# Designing an antibody against a phage VRR-NUC protein

The target is a VRR-NUC domain-containing protein from an uncultured Caudovirales phage.

Target sequence: MLESKIQTSCINHAKKNGWYCCKTIKVSVSGFPDLIMLKNGVCLFVEFKTIKGVQSELQKHQQKLLENQGFKYYLIRSLKEFKEIVLLL

Starting antibody Fv: VH: QVQLVQSGAEVRKPGASTKVSCKASGYTFTNSKIHWVRQAPGQGLEWMGIINLNIGETTYAQKLQGRVTMTRDTSTSTVYMELSSLRSEDTAVYYCARQEFSPRGLSVYFEYWGQGTLVTVSS VL: QSVLTQPSSVSGTPGQRVTISCSGSSSNIGGYGVNWYQQLPGTAPKLLIYGNNKRPSGVPDRFSGSKSGTSASLAISGLQSEDEADYYCAALDASRVGVVFGGGTKLTVL

The site centers on the target's hydrophobic C-terminal stretch, Ile85 to Leu89, with Val42, Lys72 and Tyr74 nearby. Numbering is sequential along each chain.

Every structure and binding effect described here is a computational prediction, not a measurement. Each variant is made from, and compared with, the best design so far, called the template.

## 1. Heavy-chain N52K, E57Q and P103V

Heavy-chain Asn52 rests on target Leu87, Glu57 lies against target Lys83, and Pro103 grazes target residues 40 to 42. Do N52K, E57Q and P103V improve or worsen binding?

Prediction: They worsen it greatly. No reliable pose emerges, so contacts cannot explain the loss.

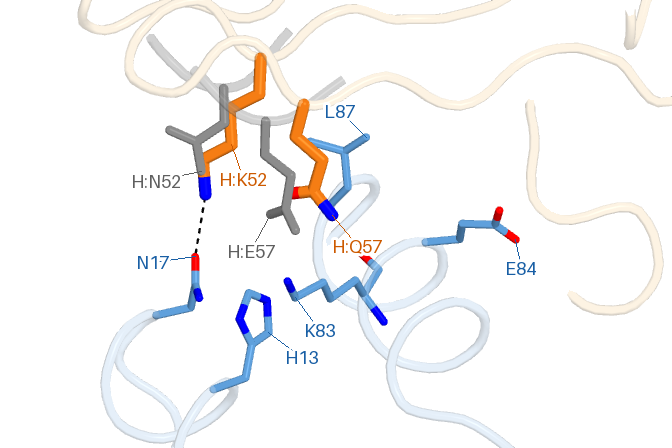
Heavy-chain E57Q and N52K near target Lys83 and Leu87, with old side chains gray, new ones orange and target residues blue. Only one of the repeated predictions is pictured each time, with dashes for its possible hydrogen bonds; the text follows the consensus of the predictions, so the two can differ.

## 2. Heavy-chain I50V and light-chain Y32I

Heavy-chain Ile50 contacts target Leu87 and Leu88. Light-chain Tyr32 lies against target Lys72 and hydrogen-bonds to Tyr74. With I50V and Y32I, is binding up, down or flat?

Prediction: Far down. The antibody cannot be placed with confidence. Valine is shorter and isoleucine lacks tyrosine's hydroxyl, so either replacement could be responsible.

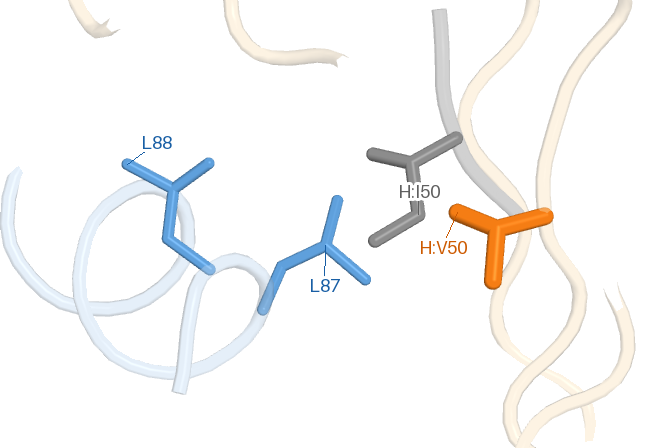
Heavy-chain I50V beside target Leu87 and Leu88.

## 3. Heavy-chain Q99R and light-chain L92S

Heavy-chain Gln99 brushes the target's last three leucines, while light-chain Leu92 packs against target Leu88. Is binding enhanced by Q99R with L92S?

Prediction: No, diminished. Arg99 hydrogen-bonds to the backbone of target Leu89, but Ser92 makes no lasting contact. The new bond may not repay the lost hydrophobic packing.

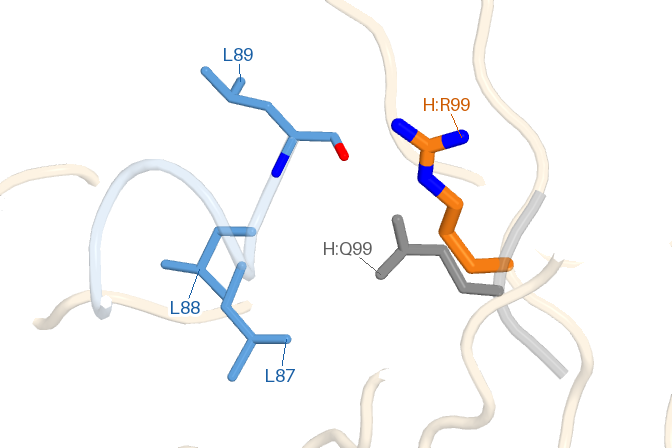
Heavy-chain Q99R beside target Leu87, Leu88 and Leu89.

## 4. Light-chain L92I and A94M

In CDR-L3, Leu92 contacts target Leu88, and Ala94 has no steady partner. Can you tell whether L92I with A94M improves or worsens binding?

Prediction: It improves it, and this variant becomes the template. Ile92 only grazes target Leu89, but Met94 reaches target Ile85, Leu88 and Leu89. Its long, flexible side chain plausibly suits this nonpolar patch, though neither replacement is tested alone.

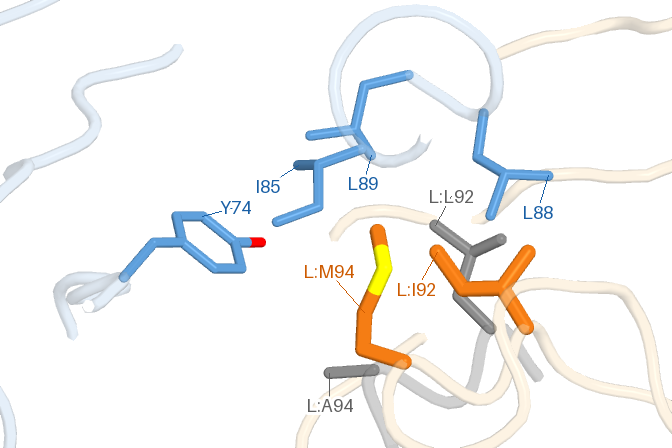
Light-chain A94M and L92I near target Ile85, Leu88 and Leu89.

## 5. Heavy-chain P103I and light-chain Y32I

Heavy-chain Pro103 skims target Asn40 and Val42, and light-chain Tyr32 engages target Lys72 and Tyr74. Do P103I and Y32I send binding up or down, or leave it flat?

Prediction: Far down, with no dependable pose. Both variants containing Y32I behave this way, which suggests that the tyrosine matters without proving it.

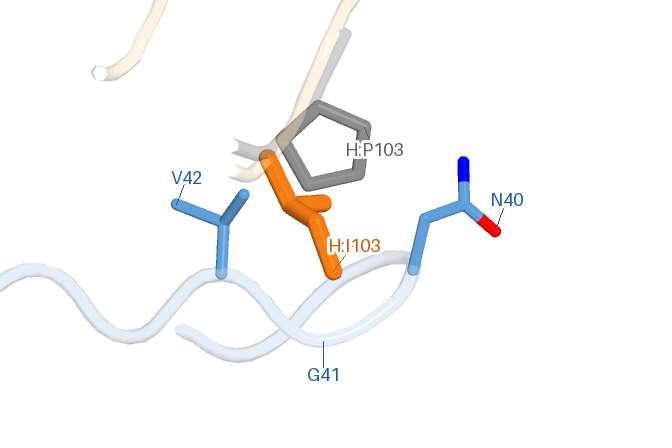
Heavy-chain P103I beside target Asn40, Gly41 and Val42.

## 6. Heavy-chain F101L and light-chain V97P

Heavy-chain Phe101 sits against target Val42 and Leu89, and light-chain Val97 against target Glu84. Is binding enhanced by F101L with V97P?

Prediction: Yes, enhanced, and both replacements enter the template. Leu101 keeps the ring's partners, while Pro97 touches target Leu88 as well as Glu84. Heavy-chain Pro103 gains target Gly41, and heavy-chain Leu106 gains target Leu89. The loops may fit more snugly, although heavy-chain Lys33 now approaches the like charge of target Lys39.

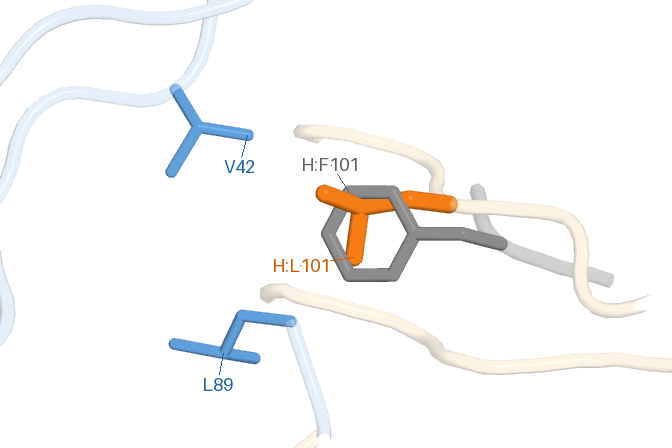
Heavy-chain F101L beside target Val42 and Leu89.

## 7. Heavy-chain K33I and N52E

In this template, heavy-chain Lys33 lies along target Leu87 and hydrogen-bonds to the backbone of Val86, Leu87 and Leu89. Heavy-chain Asn52 bonds to target Asn17. Do K33I and N52E improve or worsen binding?

Prediction: They worsen it greatly. Ile33 merely brushes target Leu87, and Glu52 rests against that leucine. The lost hydrogen bonds probably outweigh a new salt bridge between heavy-chain Glu57 and target Lys83.

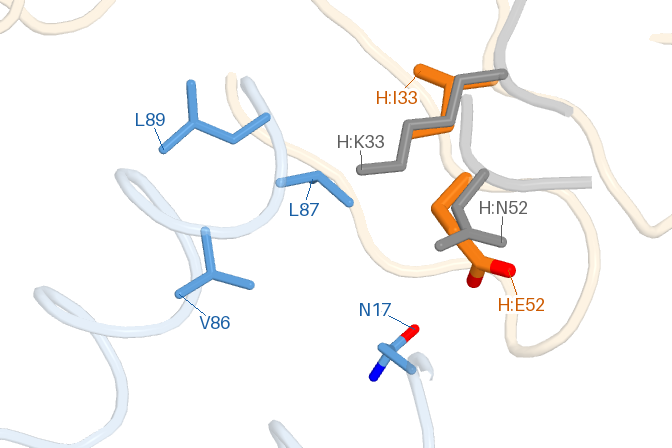
Heavy-chain K33I and N52E near target Asn17, Val86, Leu87 and Leu89.

## 8. Heavy-chain I50V and L106R

Heavy-chain Ile50 covers target Leu87 and Leu88, and heavy-chain Leu106 meets target Val42, Lys72 and Leu89. Up, down or flat: how do I50V and L106R affect binding?

Prediction: Far down. There is no trustworthy pose to inspect. Arginine would bring positive charge near a lysine and nonpolar side chains, a plausible penalty, but shortening Ile50 may also cost.

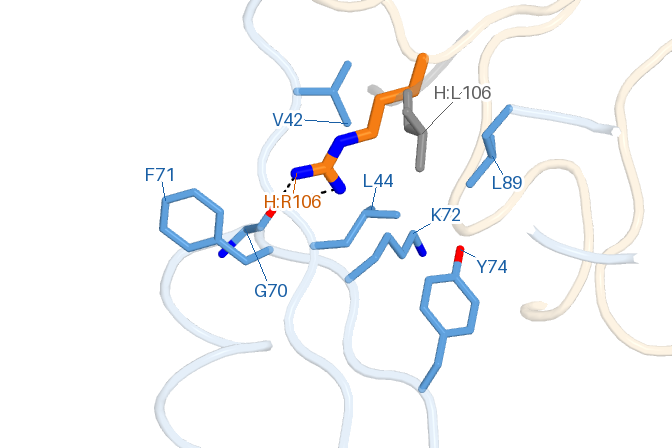
Heavy-chain L106R near target Val42, Lys72, Tyr74 and Leu89.

## 9. Heavy-chain P103H and light-chain G98Y

Heavy-chain Pro103 rests on target Gly41 and Val42, while light-chain Gly98 scarcely reaches target Leu88. Is binding enhanced by P103H with G98Y?

Prediction: No, greatly diminished. His103 keeps those contacts and adds packing and a backbone hydrogen bond at target Asn40, while Tyr98 stays marginal. The contacts do not explain the drop. Replacing proline or glycine may disturb loop shape.

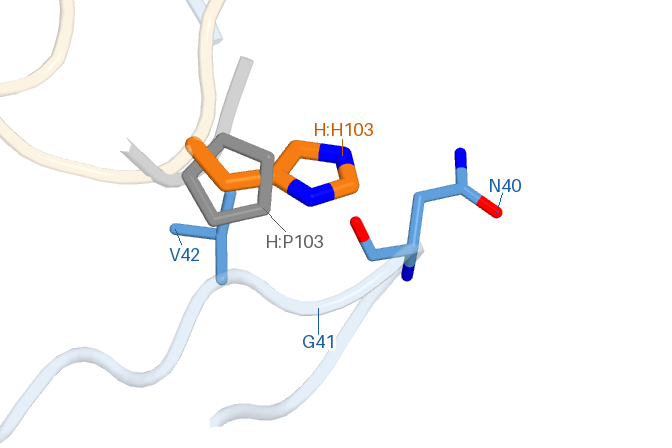
Heavy-chain P103H beside target Asn40, Gly41 and Val42.

## 10. Heavy-chain K33R and Q99E

Heavy-chain Lys33 bonds to the target backbone at Val86, Leu87 and Leu89, and heavy-chain Gln99 does so at Leu88. Do K33R and Q99E improve or worsen binding?

Prediction: They worsen it greatly. Arg33 misses the bond to target Val86, and Glu99 only grazes target Leu87. Heavy-chain Ile50 also loses target Leu88. Arginine's different shape and glutamate's lack of a side-chain donor may both suit this backbone poorly.

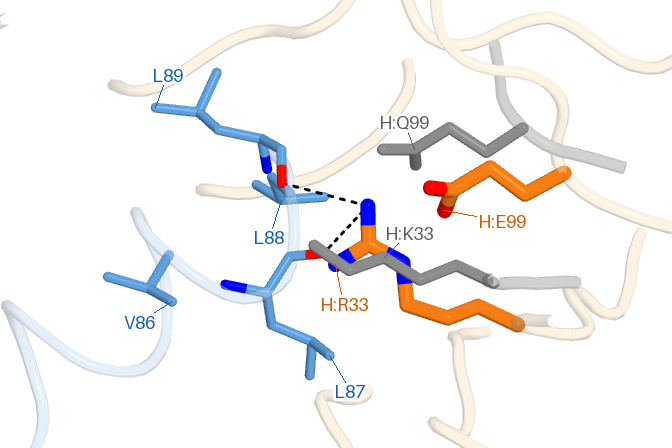
Heavy-chain K33R and Q99E beside target Val86 through Leu89.

## 11. Heavy-chain I50F and light-chain M94Y

Heavy-chain Ile50 touches target Leu87 and Leu88, and light-chain Met94 spans target Ile85, Leu88 and Leu89. With I50F and M94Y, is binding up, down or flat?

Prediction: Far down. Phe50 keeps both partners, but Tyr94 retains only target Ile85. Despite new contacts elsewhere, heavy-chain Lys33 and Asn52 lose their bonds to target Val86 and Asn17, respectively. The bulky rings may shift the antibody on the site.

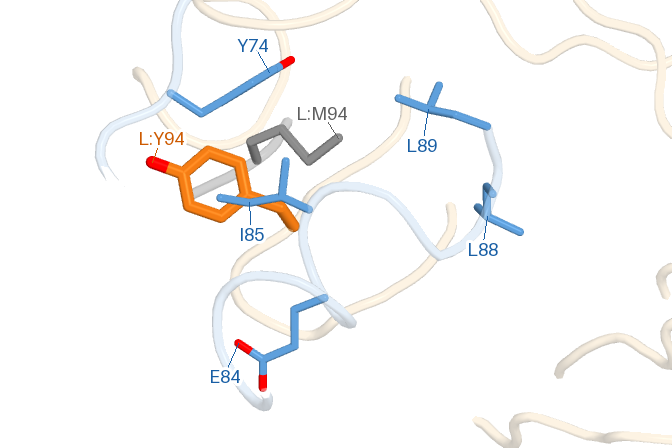
Light-chain M94Y near target Ile85, Leu88 and Leu89.

## 12. Heavy-chain K33M and E57Y

Heavy-chain Lys33 bonds to the target's terminal backbone while sitting near the positive charge of target Lys39. Heavy-chain Glu57 skims target His13, Lys83 and Leu87. Is binding enhanced by K33M with E57Y?

Prediction: No, greatly diminished. Tyr57 settles against target His13, and Met33 still contacts target Leu87 but makes no hydrogen bonds. Those bonds appear to be worth more than relief from charge repulsion.

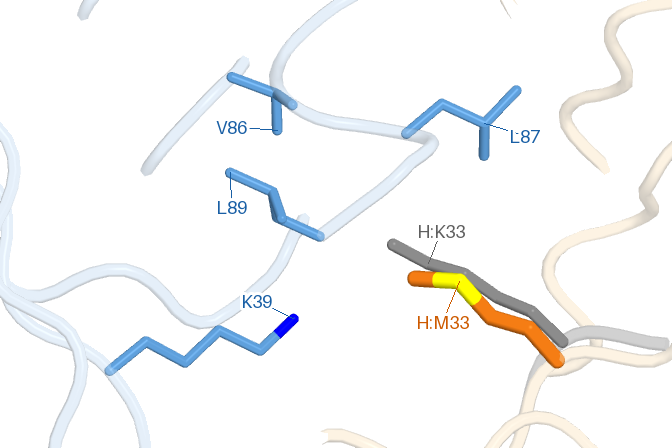
Heavy-chain K33M near target Lys39, Val86, Leu87 and Leu89.

## 13. Light-chain G31A and G98N

The backbone of light-chain Gly31 hydrogen-bonds to target Lys72, and light-chain Gly98 brushes target Leu88. Do G31A and G98N improve or worsen binding?

Prediction: They worsen it. Both contacts persist, but heavy-chain Leu101 loses target Leu89. The local contacts offer no explanation, though these loops may need glycine's backbone freedom.

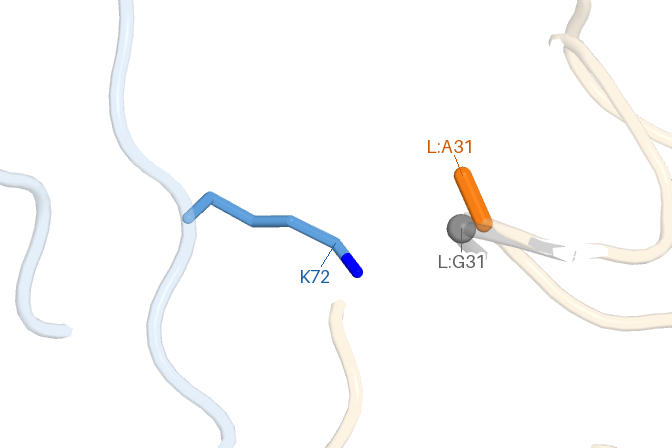
Light-chain G31A beside target Lys72.

## 14. Heavy-chain N54E, Q99H and L106T

On the heavy chain, Asn54 grazes target Lys16, Gln99 bonds to the backbone of target Leu88, and Leu106 contacts target Val42, Lys72 and Leu89. Up, down or flat: how do N54E, Q99H and L106T affect binding?

Prediction: Down. His99 trades the hydrogen bond for packing, while Glu54 and Thr106 have no steady partners. Heavy-chain Pro103 also loses its packing, suggesting that CDR-H3 sits more loosely.

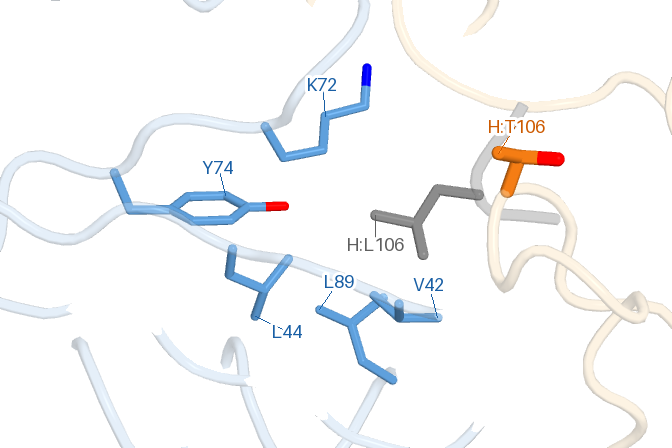
Heavy-chain L106T near target Val42, Lys72 and Leu89.

## 15. Heavy-chain N52G and I55Q, light-chain I92L

Heavy-chain Asn52 bonds to target Asn17, heavy-chain Ile55 skims target His13 and Asn17, and light-chain Ile92 grazes target Leu89. Is binding enhanced by N52G, I55Q and I92L?

Prediction: Yes, enhanced, and all three join the template. Gly52 and Gln55 touch the target only lightly. The restored Leu92 again meets target Leu88, and heavy-chain Glu57 settles onto target Leu87. Added packing may outweigh the lost bond, though no single replacement can be credited.

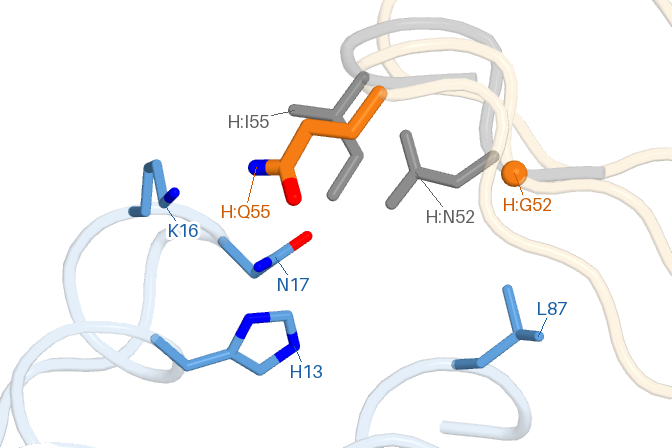
Heavy-chain I55Q and N52G near target His13, Lys16, Asn17 and Leu87.

## 16. Light-chain G31L and L92S

Light-chain Gly31 bonds through its backbone to target Lys72, and light-chain Leu92 lies against target Leu88. Do G31L and L92S improve or worsen binding?

Prediction: They worsen it greatly, leaving no convincing pose. Crowding at position 31 or lost hydrophobic contact at position 92 could be the cause.

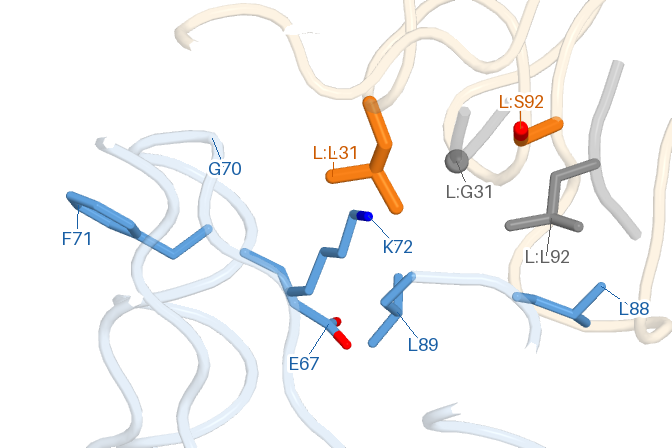
Light-chain G31L and L92S near target Lys72, Leu88 and Leu89.

## What this target wants from a binder

Variant 15 is the best design, predicted to be far better than the start. It carries heavy-chain N52G, I55Q and F101L, and light-chain A94M and V97P.

Final sequence: VH: QVQLVQSGAEVRKPGASTKVSCKASGYTFTNSKIHWVRQAPGQGLEWMGIIGLNQGETTYAQKLQGRVTMTRDTSTSTVYMELSSLRSEDTAVYYCARQELSPRGLSVYFEYWGQGTLVTVSS VL: QSVLTQPSSVSGTPGQRVTISCSGSSSNIGGYGVNWYQQLPGTAPKLLIYGNNKRPSGVPDRFSGSKSGTSASLAISGLQSEDEADYYCAALDMSRPGVVFGGGTKLTVL

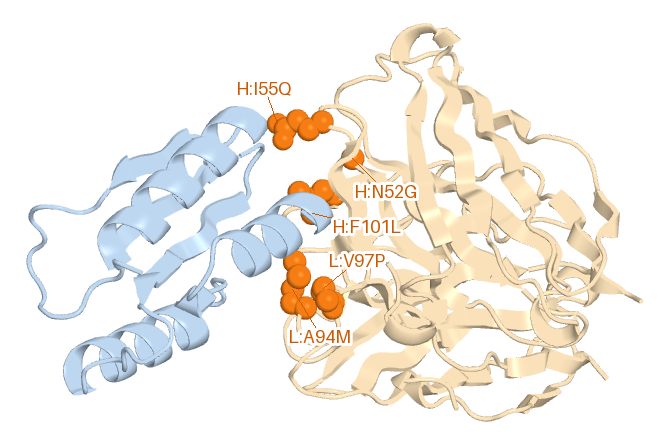
The final complex, with the target pale blue, the antibody pale orange and side chains that differ from the start as orange spheres.

The predictions favor nonaromatic, hydrophobic side chains around the target's terminal leucines: heavy-chain Ile50, Leu101 and Leu106, and light-chain Leu92, Met94 and Pro97. Heavy-chain Pro103 extends this surface over target Gly41 and Val42.

They also favor hydrogen-bond donors for the target's terminal backbone, notably heavy-chain Lys33, despite the nearby target Lys39, and probably heavy-chain Gln99. Light-chain Gly31 and Tyr32 supply the bonds to target Lys72 and Tyr74.

Because the replacements all come in groups, the cautions are inferences. The predictions argue against replacing heavy-chain Lys33 or Pro103, resizing heavy-chain Ile50, or putting polar residues at heavy-chain 106 or light-chain 92. They also disfavor losing light-chain Tyr32, placing tyrosine at light-chain 94, and enlarging light-chain Gly31 or Gly98.